# Shaping a nanobody against a GntR family regulator

A glutamate stood out among the helical leucines at the nanobody's site on the target, a GntR family transcriptional regulator from Actinomycetota. All structures and binding changes described here were computed, not measured in the lab.

Target sequence: MESTQRKRAAKAPRTSDQAAPRTRGRSASAAEADLARYLRDAPSWGGTTDAVTNALREAILDGALQPSAWLREDELARTLQVSRTPVREALRRLADEGLVIKTAHQGTVVASLSLEDILALYVVRENLEGVAGRLAAVRCTPELLAGLEASQERLSLAVADGDTAELARENLEFHRLLRTAAGNPYLERFLTQVEHAVRRLPVSTFAKQGRPQAVLAEHQAIIDAIRARDGDAAEAAAKKHMHEARNVRLALVLGS

Starting nanobody: QVQLQESGGGLVQPGGSLRLSCAASGFPVINSAMSWVRQAPGEGREWVSVILSGTGISYYVDSVKGRFTIARDNVKNTLYLLMDSLKSDDTAVYYCAKHDSLRSYRIESYWGQGTQVTVSS

Modelled complex:
Amino acid sequence: MESTQRKRAAKAPRTSDQAAPRTRGRSASAAEADLARYLRDAPSWGGTTDAVTNALREAILDGALQPSAWLREDELARTLQVSRTPVREALRRLADEGLVIKTAHQGTVVASLSLEDILALYVVRENLEGVAGRLAAVRCTPELLAGLEASQERLSLAVADGDTAELARENLEFHRLLRTAAGNPYLERFLTQVEHAVRRLPVSTFAKQGRPQAVLAEHQAIIDAIRARDGDAAEAAAKKHMHEARNVRLALVLGS
Amino acid sequence: QVQLQESGGGLVQPGGSLRLSCAASGFPVINSAMSWVRQAPGEGREWVSVILSGTGISYYVDSVKGRFTIARDNVKNTLYLLMDSLKSDDTAVYYCAKHDSLRSYRIESYWGQGTQVTVSS
Repeated sequence: MESTQRKRAAKAPRTSDQAAPRTRGRSASAAEADLARYLRDAPSWGGTTDAVTNALREAILDGALQPSAWLREDELARTLQVSRTPVREALRRLADEGLVIKTAHQGTVVASLSLEDILALYVVRENLEGVAGRLAAVRCTPELLAGLEASQERLSLAVADGDTAELARENLEFHRLLRTAAGNPYLERFLTQVEHAVRRLPVSTFAKQGRPQAVLAEHQAIIDAIRARDGDAAEAAAKKHMHEARNVRLALVLGS
Repeated sequence: QVQLQESGGGLVQPGGSLRLSCAASGFPVINSAMSWVRQAPGEGREWVSVILSGTGISYYVDSVKGRFTIARDNVKNTLYLLMDSLKSDDTAVYYCAKHDSLRSYRIESYWGQGTQVTVSS
């Protein structure tokens, strides 16, 4: 089901509606100021391409670059005082992350996201993660259990530290262990694509109060089912975990 | 201009039923995702139900599943919440909301004024 996708692309020549404030001009000027700040704040461990990519990503996630806004290589290069090559590569990377959409003829726009897109993702995610849990339990090895327990310990430390970035990384690692252990190459491929889509979502569910602690308990239920080699229980626990993640996502997106 | 007006709240006994209405103007209700959100005294807002544009696929918070039904009447341009088997925990102000596509990964929402539902014995 398609959302009511209405966007302000950085746009198109004047229409009669520009009697409203000329938002494109003002928005572009504000966005240019924000981009310079994001670049200065970007970590400098990589080359120019990494810095530009991080700056643009943060600007998109903060809303400084609005959904459907046009991202023009030459304008971005001028604003960021870099050549076009790192900008082009940054935009390609952001497209791979789903944060921008390439259009024909040099057009790149900030991706929009609908409530329908979010819910559609979780229908698939719930079922496929359930199957991964079932297969991981049936194929359980001591090595898998050791990896899951290590992941749980690192997640517990990240909860105690309030480290949202580490929480997100350890959560991805937990799910990677499950899909790898499932031993099904189609499932692993599809769940990798699901993971890429989840990474496009702008708000971490860990931002919701109480969610980090709930995830610890939910992961433990999956681990316990896998230790017991109970495929039905592992599937149910993995699906419940994703159902709760969906509900938290809805709460964050709908403002409750 | 988008306007949403809720009605149908009131005092009801536990186990009773109510139908909330949200009259919409300025847009067709079928074209937008719409929701009911409630706020109990001293608490933050909690989403209750959402109905998606077009298909009408609906979602419910776990505490109301099986008891509440969200629906819309495209002719009357009205969103409904049918509430059955009401519990005291359902006491809240209920708001109707219209949701547009995300801007920078936030949904732009338009809210009604709310209607009070009180469930008491």

Numbering is sequential along each chain and follows no antibody scheme. That glutamate, Glu116, hydrogen-bonded to the nanobody's Ser53 in CDR2, the second binding loop. Nearby, Leu52 and Tyr59 rested on target Leu119, while framework Trp47 lay against target Leu250, Ala251 and Leu254.

Round 1. Tyr59Trp in CDR2, with Ser101Phe, Leu102Val and Ser104Phe in CDR3, was predicted to diminish binding. Leu102 had rested on target Leu113, and both serines had only grazed the target. The variant could not be placed reliably, so the cause was unclear. The starting nanobody remained the working design.

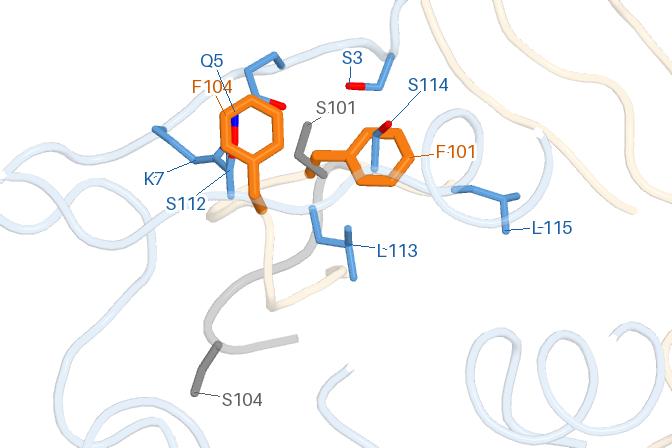
Ser104Phe and Ser101Phe are laid onto the earlier pose near target Ser112 to Leu115, with old side chains gray, new ones orange and target residues blue. Throughout, dashed lines are the polar contacts of just the one model drawn; the text follows the consensus of the predictions, so the two can differ.

Round 2. With Asp100Glu, Tyr105Asn, Arg106Gly and Ile107Met in CDR3, the nanobody was expected to be a stronger binder. Met107 kept isoleucine's contacts with target Leu115 and Val253, Glu100 brushed target Ser114, and Asn105 gave up tyrosine's contact with target Pro202. The pose shifted, bringing Val50 against target Leu115. Flexible methionine may have suited this hydrophobic patch, but no mutation was isolated. All four were carried forward.

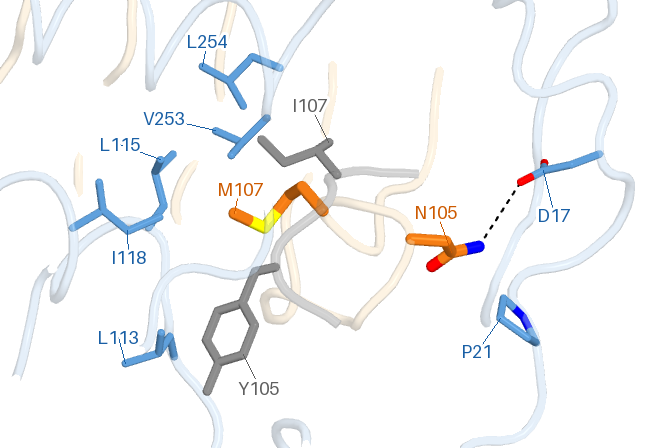
Ile107Met and Tyr105Asn are shown with target Leu113, Leu115 and Val253.

Round 3. Ala33Lys in CDR1 and Ser104Gly were predicted to diminish binding. Ala33 had sat against target Leu115, and Ser104 had hydrogen-bonded to target Gln66. No dependable pose emerged, though a long, charged lysine plausibly fitted poorly beside a leucine.

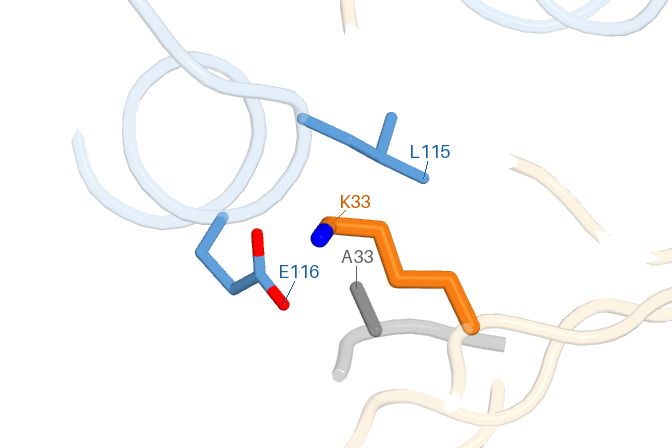
Ala33Lys is shown with target Leu115 and Glu116.

Round 4. Met107Leu and Glu108Asp in CDR3 left predicted binding about the same. Leucine, also hydrophobic, preserved the packing against target Leu115 and Val253, and the shorter aspartate lost only a faint contact with target Ala20. Neither was kept.

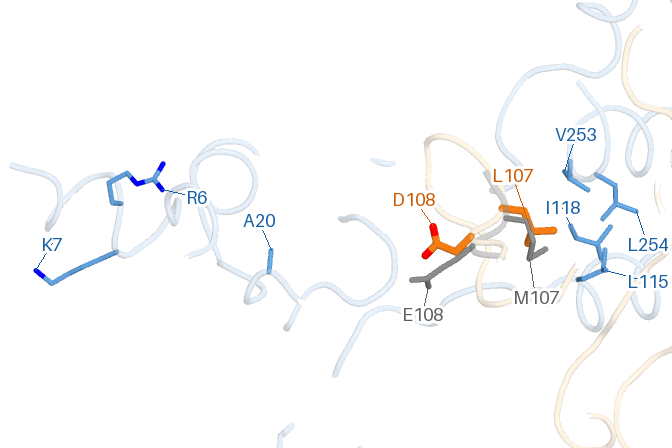
Met107Leu and Glu108Asp appear with target Ala20, Leu115 and Val253.

Round 5. The variant carrying Gly26Pro and Ala33Val in CDR1, plus Leu52Tyr and Glu108Asp, was expected to be a far weaker binder. Ala33 had touched target Leu115, and Leu52 had lain across target Glu116 and Leu119. Larger side chains may have crowded this helix, or proline may have strained CDR1, but no trustworthy pose was available to tell.

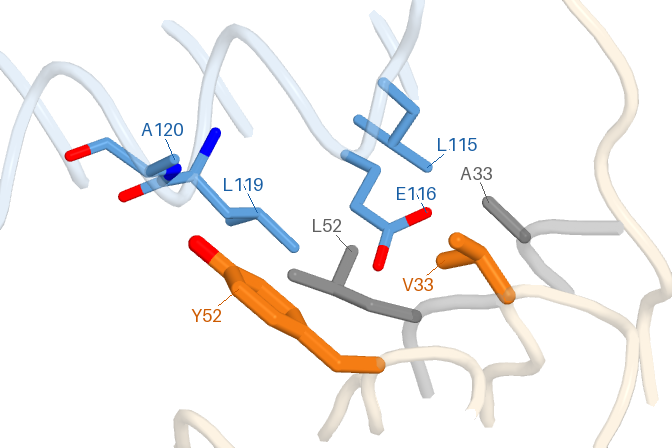
Leu52Tyr and Ala33Val appear with target Leu115, Glu116 and Leu119.

Round 6. Asn105Glu and Tyr110His in CDR3 were predicted to leave binding essentially unchanged. Neither position held a steady target contact before or after, which probably explained the tolerance. The working design stayed as it was.

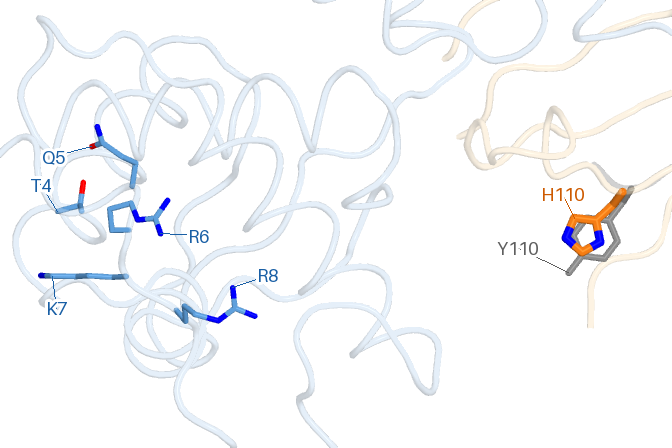
Tyr110His is shown with target Thr4 to Arg8.

Round 7. Glu108Asp with Tyr110Phe made no appreciable difference to predicted binding. The glancing contact between Glu108 and target Ala20 disappeared, and the ring at 110 found no steady partner with or without its hydroxyl. Both mutations were set aside.

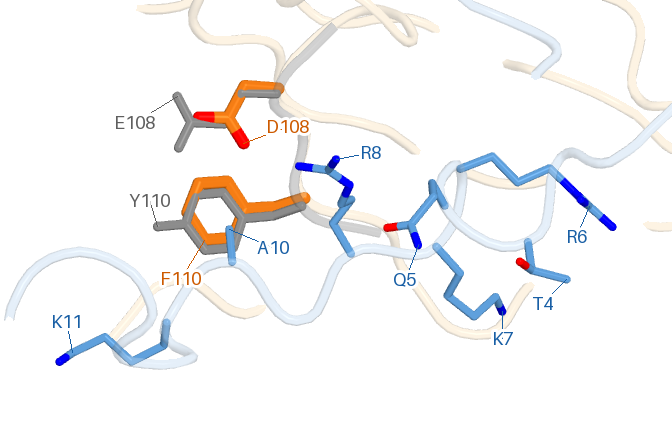
Tyr110Phe and Glu108Asp appear with target Arg6, Lys7 and Arg8.

Round 8. Together, His99Phe, Arg103Phe, Glu108Thr and Tyr110Glu in CDR3 were predicted to diminish binding. His99 had bridged target Leu115 and Leu254, whereas phenylalanine kept only Leu254. Phe103 gained packing against target Pro67, and Glu110 grazed target Ala9. The lost bridge may have outweighed these gains.

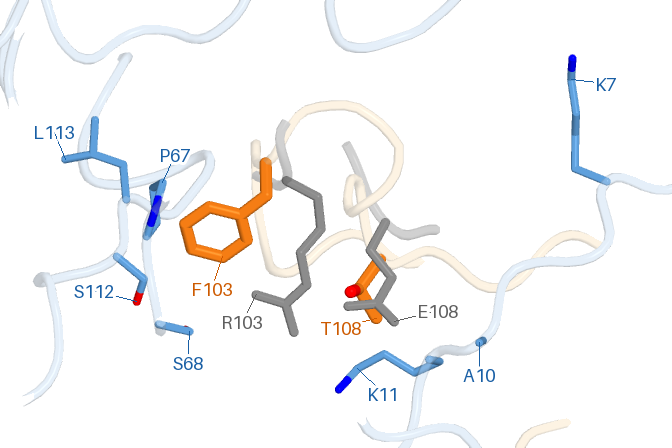
Arg103Phe and Glu108Thr are shown with target Lys7, Pro67 and Ser68.

Round 9. Ala33Lys and Leu102Val were expected to give a far weaker binder. Leu102 had made a backbone hydrogen bond with target Leu113 and nestled among Leu113, Leu201, Pro202 and Val253. The new pose was uncertain, but shorter, beta-branched valine may have filled that hydrophobic patch poorly, adding to any cost of lysine beside target Leu115.

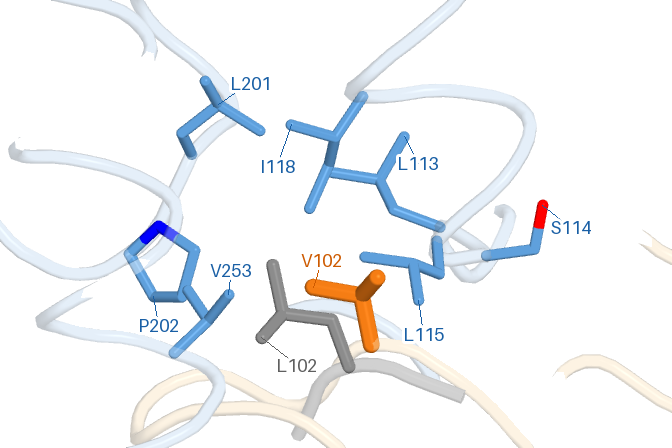
Leu102Val is laid onto the earlier pose with target Leu113, Leu201, Pro202 and Val253.

Round 10. Ser101Lys and Ser104Gly were predicted to boost binding. Where Ser101 had only brushed the surface, lysine's long side chain lay along target Ser112, Leu113 and Ser114. Gly104 gave up the hydrogen bond to target Gln66, while Leu102 gained a backbone hydrogen bond to target Ser112. Longer reach and a more pliable loop may both have helped. The pair joined the working design, casting suspicion for round 3 on Ala33Lys.

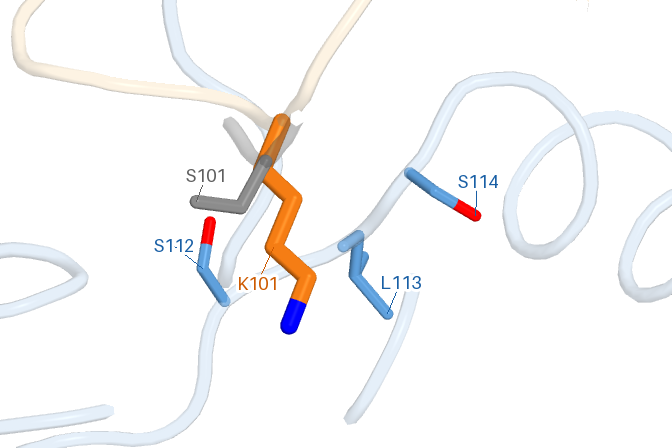
Ser101Lys is shown with target Ser112, Leu113 and Ser114.

Round 11. Ala33Arg with Tyr110Lys was predicted to diminish binding sharply. Arg33 still touched target Leu115 and formed a salt bridge with Glu116, but the nanobody adopted a different pose. Lys110 lost the tyrosine's recently acquired packing against target Lys7 and hydrogen bond to the Arg8 backbone. The salt bridge apparently could not offset these changes.

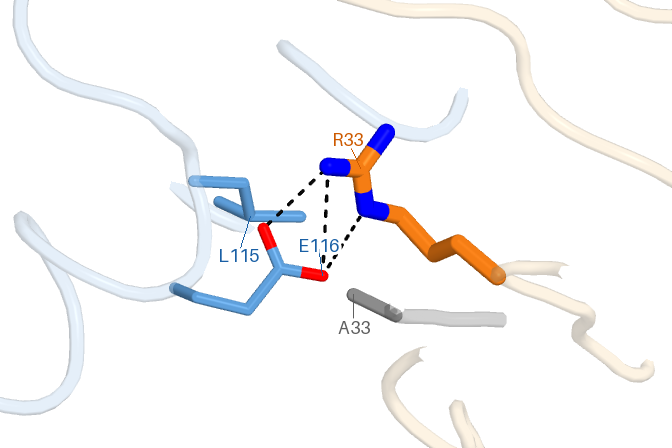
Ala33Arg appears with target Leu115 and Glu116.

Round 12. Ala33Leu, Ser53Phe, Lys101Gln and Ser109Thr were expected to make a weaker binder. Hydrogen bonds to target Glu116 vanished at both 33 and 53, and Gln101 kept only target Ser114 of lysine's partners. Val50 and His99 also left target Leu115. Depriving the carboxylate of polar partners was one likely cost.

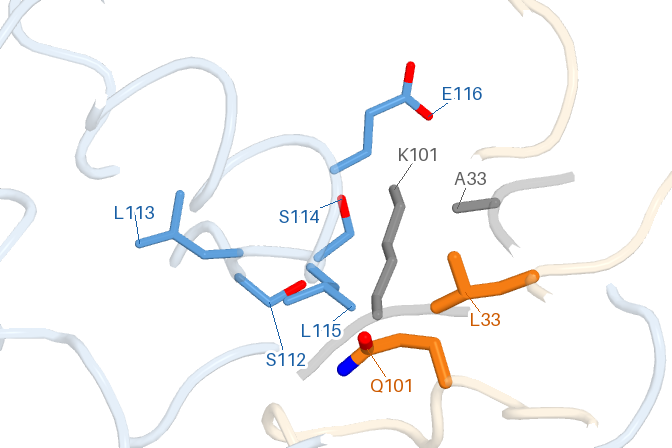
Lys101Gln and Ala33Leu are shown with target Ser112 to Glu116.

Round 13. Arg103Lys and Glu108Asp were predicted to boost binding. Both preserved charge, and neither position contacted the target steadily before or after, so the effect was presumably indirect. In the shifted pose, Leu102 packed against target Val253, and Met107 formed a backbone-to-backbone hydrogen bond with that same valine. Both mutations entered the working design.

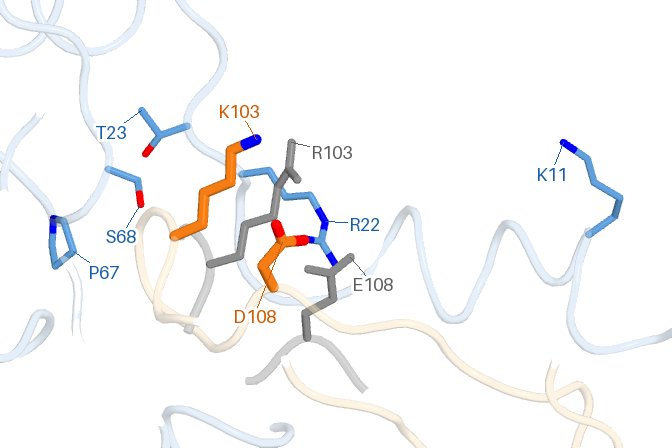
Arg103Lys and Glu108Asp appear with target Lys11, Thr23 and Pro67.

Round 14. With Tyr59Thr and Ser109Gly, the nanobody was expected to be a weaker binder. Tyr59 had rested against target Leu119 and Arg246; threonine offered only a hydrogen bond to Arg246. Position 109 had no steady contact either way, making the lost aromatic packing the likelier cause.

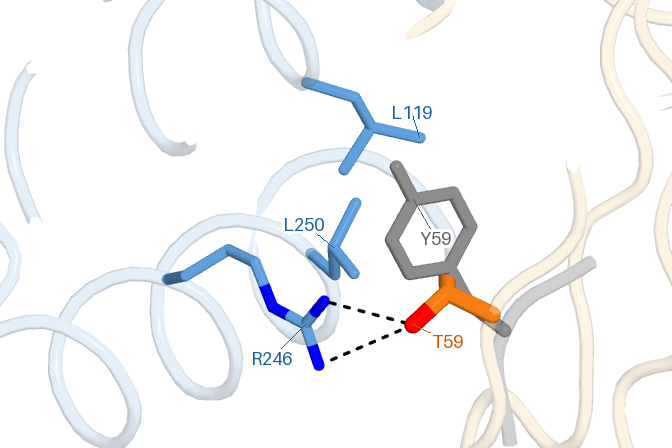
Tyr59Thr is shown with target Leu119, Arg246 and Leu250.

Round 15. Asn105His and Asp108Arg were predicted to diminish binding greatly. Asn105 had by now hydrogen-bonded to target Gln66 and touched Val203; histidine met target Trp70 instead. Arg108 found no steady partner. Although Lys101 gained a salt bridge with target Asp117, binder Ala33, Leu52 and Tyr59 lost their packing against target Leu115, Leu119 and Arg246, respectively, suggesting a disturbance well beyond CDR3.

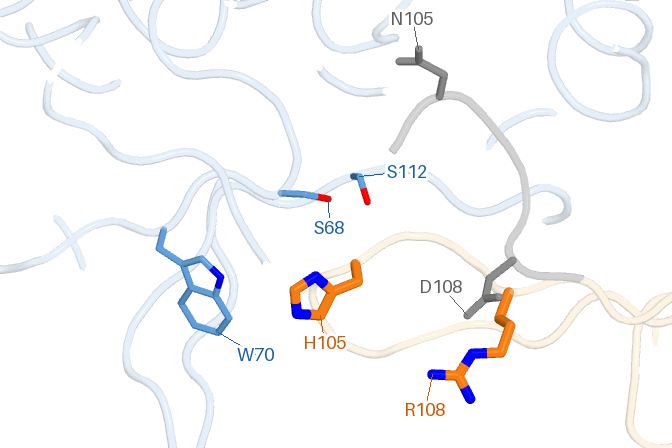
Asn105His and Asp108Arg appear with target Ser68, Trp70 and Ser112, with the old binder laid onto the new pose.

Round 16. Leu52Trp, Tyr59Phe, Lys101Leu and Ser109Asp were expected to yield a far weaker binder. Trp52 additionally reached target Ala120, Phe59 traded target Arg246 for Val123, and Leu101 lost target Leu113. Ala33 left target Leu115, and Met107 lost its hydrogen bond with target Val253. The bulky tryptophan may have displaced the nanobody, though its effect was not isolated.

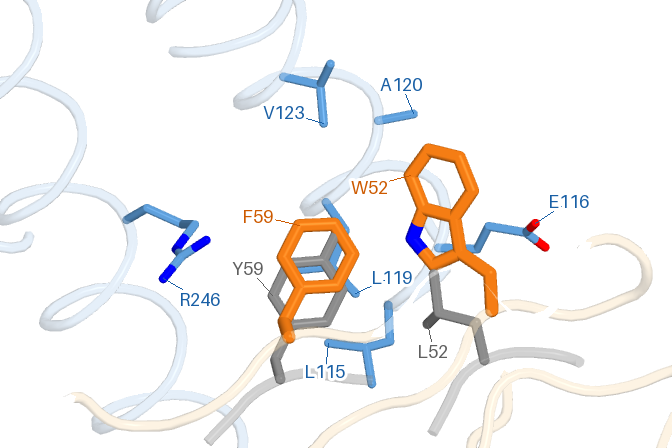
Leu52Trp and Tyr59Phe are shown with target Leu119, Ala120, Val123 and Arg246.

Round 17. Lys101Gly and Met107Leu were predicted to diminish binding. Lacking a side chain, Gly101 only skimmed target Ser112 to Ser114. Leu107 still packed against target Leu115 and Val253 but lost Ser114 and the backbone hydrogen bond, and Leu102 slipped off target Val253. Round 4 had tolerated Met107Leu, which pointed toward the glycine, although the surrounding loop had since changed.

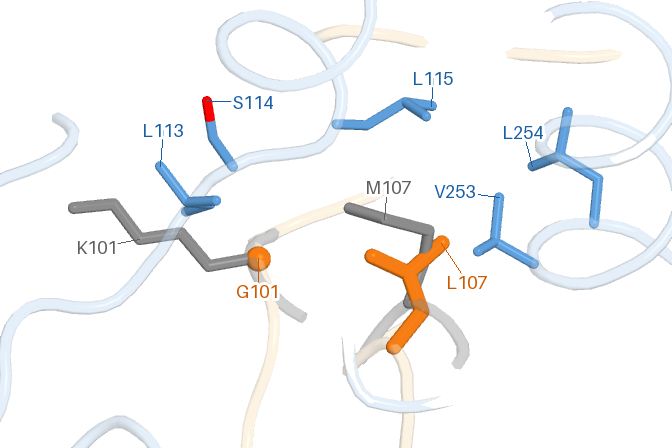
Met107Leu and Lys101Gly appear with target Ser114, Leu115 and Val253, with the old binder laid onto the new pose.

The best design overall came from round 13 and carried Asp100Glu, Ser101Lys, Arg103Lys, Ser104Gly, Tyr105Asn, Arg106Gly, Ile107Met and Glu108Asp, all in CDR3. It was expected to be a far stronger binder than the starting nanobody, and its interface was modelled with moderate confidence.

Final nanobody: QVQLQESGGGLVQPGGSLRLSCAASGFPVINSAMSWVRQAPGEGREWVSVILSGTGISYYVDSVKGRFTIARDNVKNTLYLLMDSLKSDDTAVYYCAKHEKLKGNGMDSYWGQGTQVTVSS

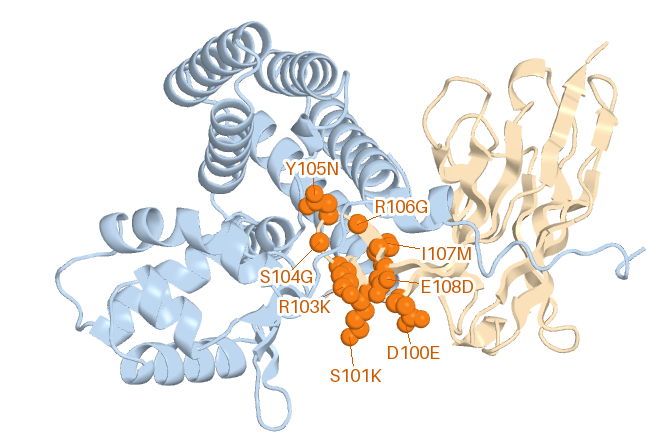
The final complex shows the target in pale blue and the binder in pale orange, with side chains changed from the start as orange spheres.

The predictions favored a binder that covered the target's hydrophobic Leu113, Leu115, Leu119, Val253 and Leu254 while giving Glu116 hydrogen-bond partners. In CDR3, that meant histidine at 99, a long lysine at 101, hydrophobic leucine at 102 and methionine at 107 with their backbone hydrogen bonds, and polar asparagine at 105. Elsewhere it meant small alanine at 33, moderately sized leucine at 52, hydrogen-bonding serine at 53 and aromatic tyrosine at 59, alongside the unvaried Trp47.

Because mutations always came in groups, these preferences remained inferences. The predictions argued against enlarging binder positions 33, 52 or 53, shortening 101 or 102, replacing Tyr59, or accepting a new salt bridge at the expense of established packing.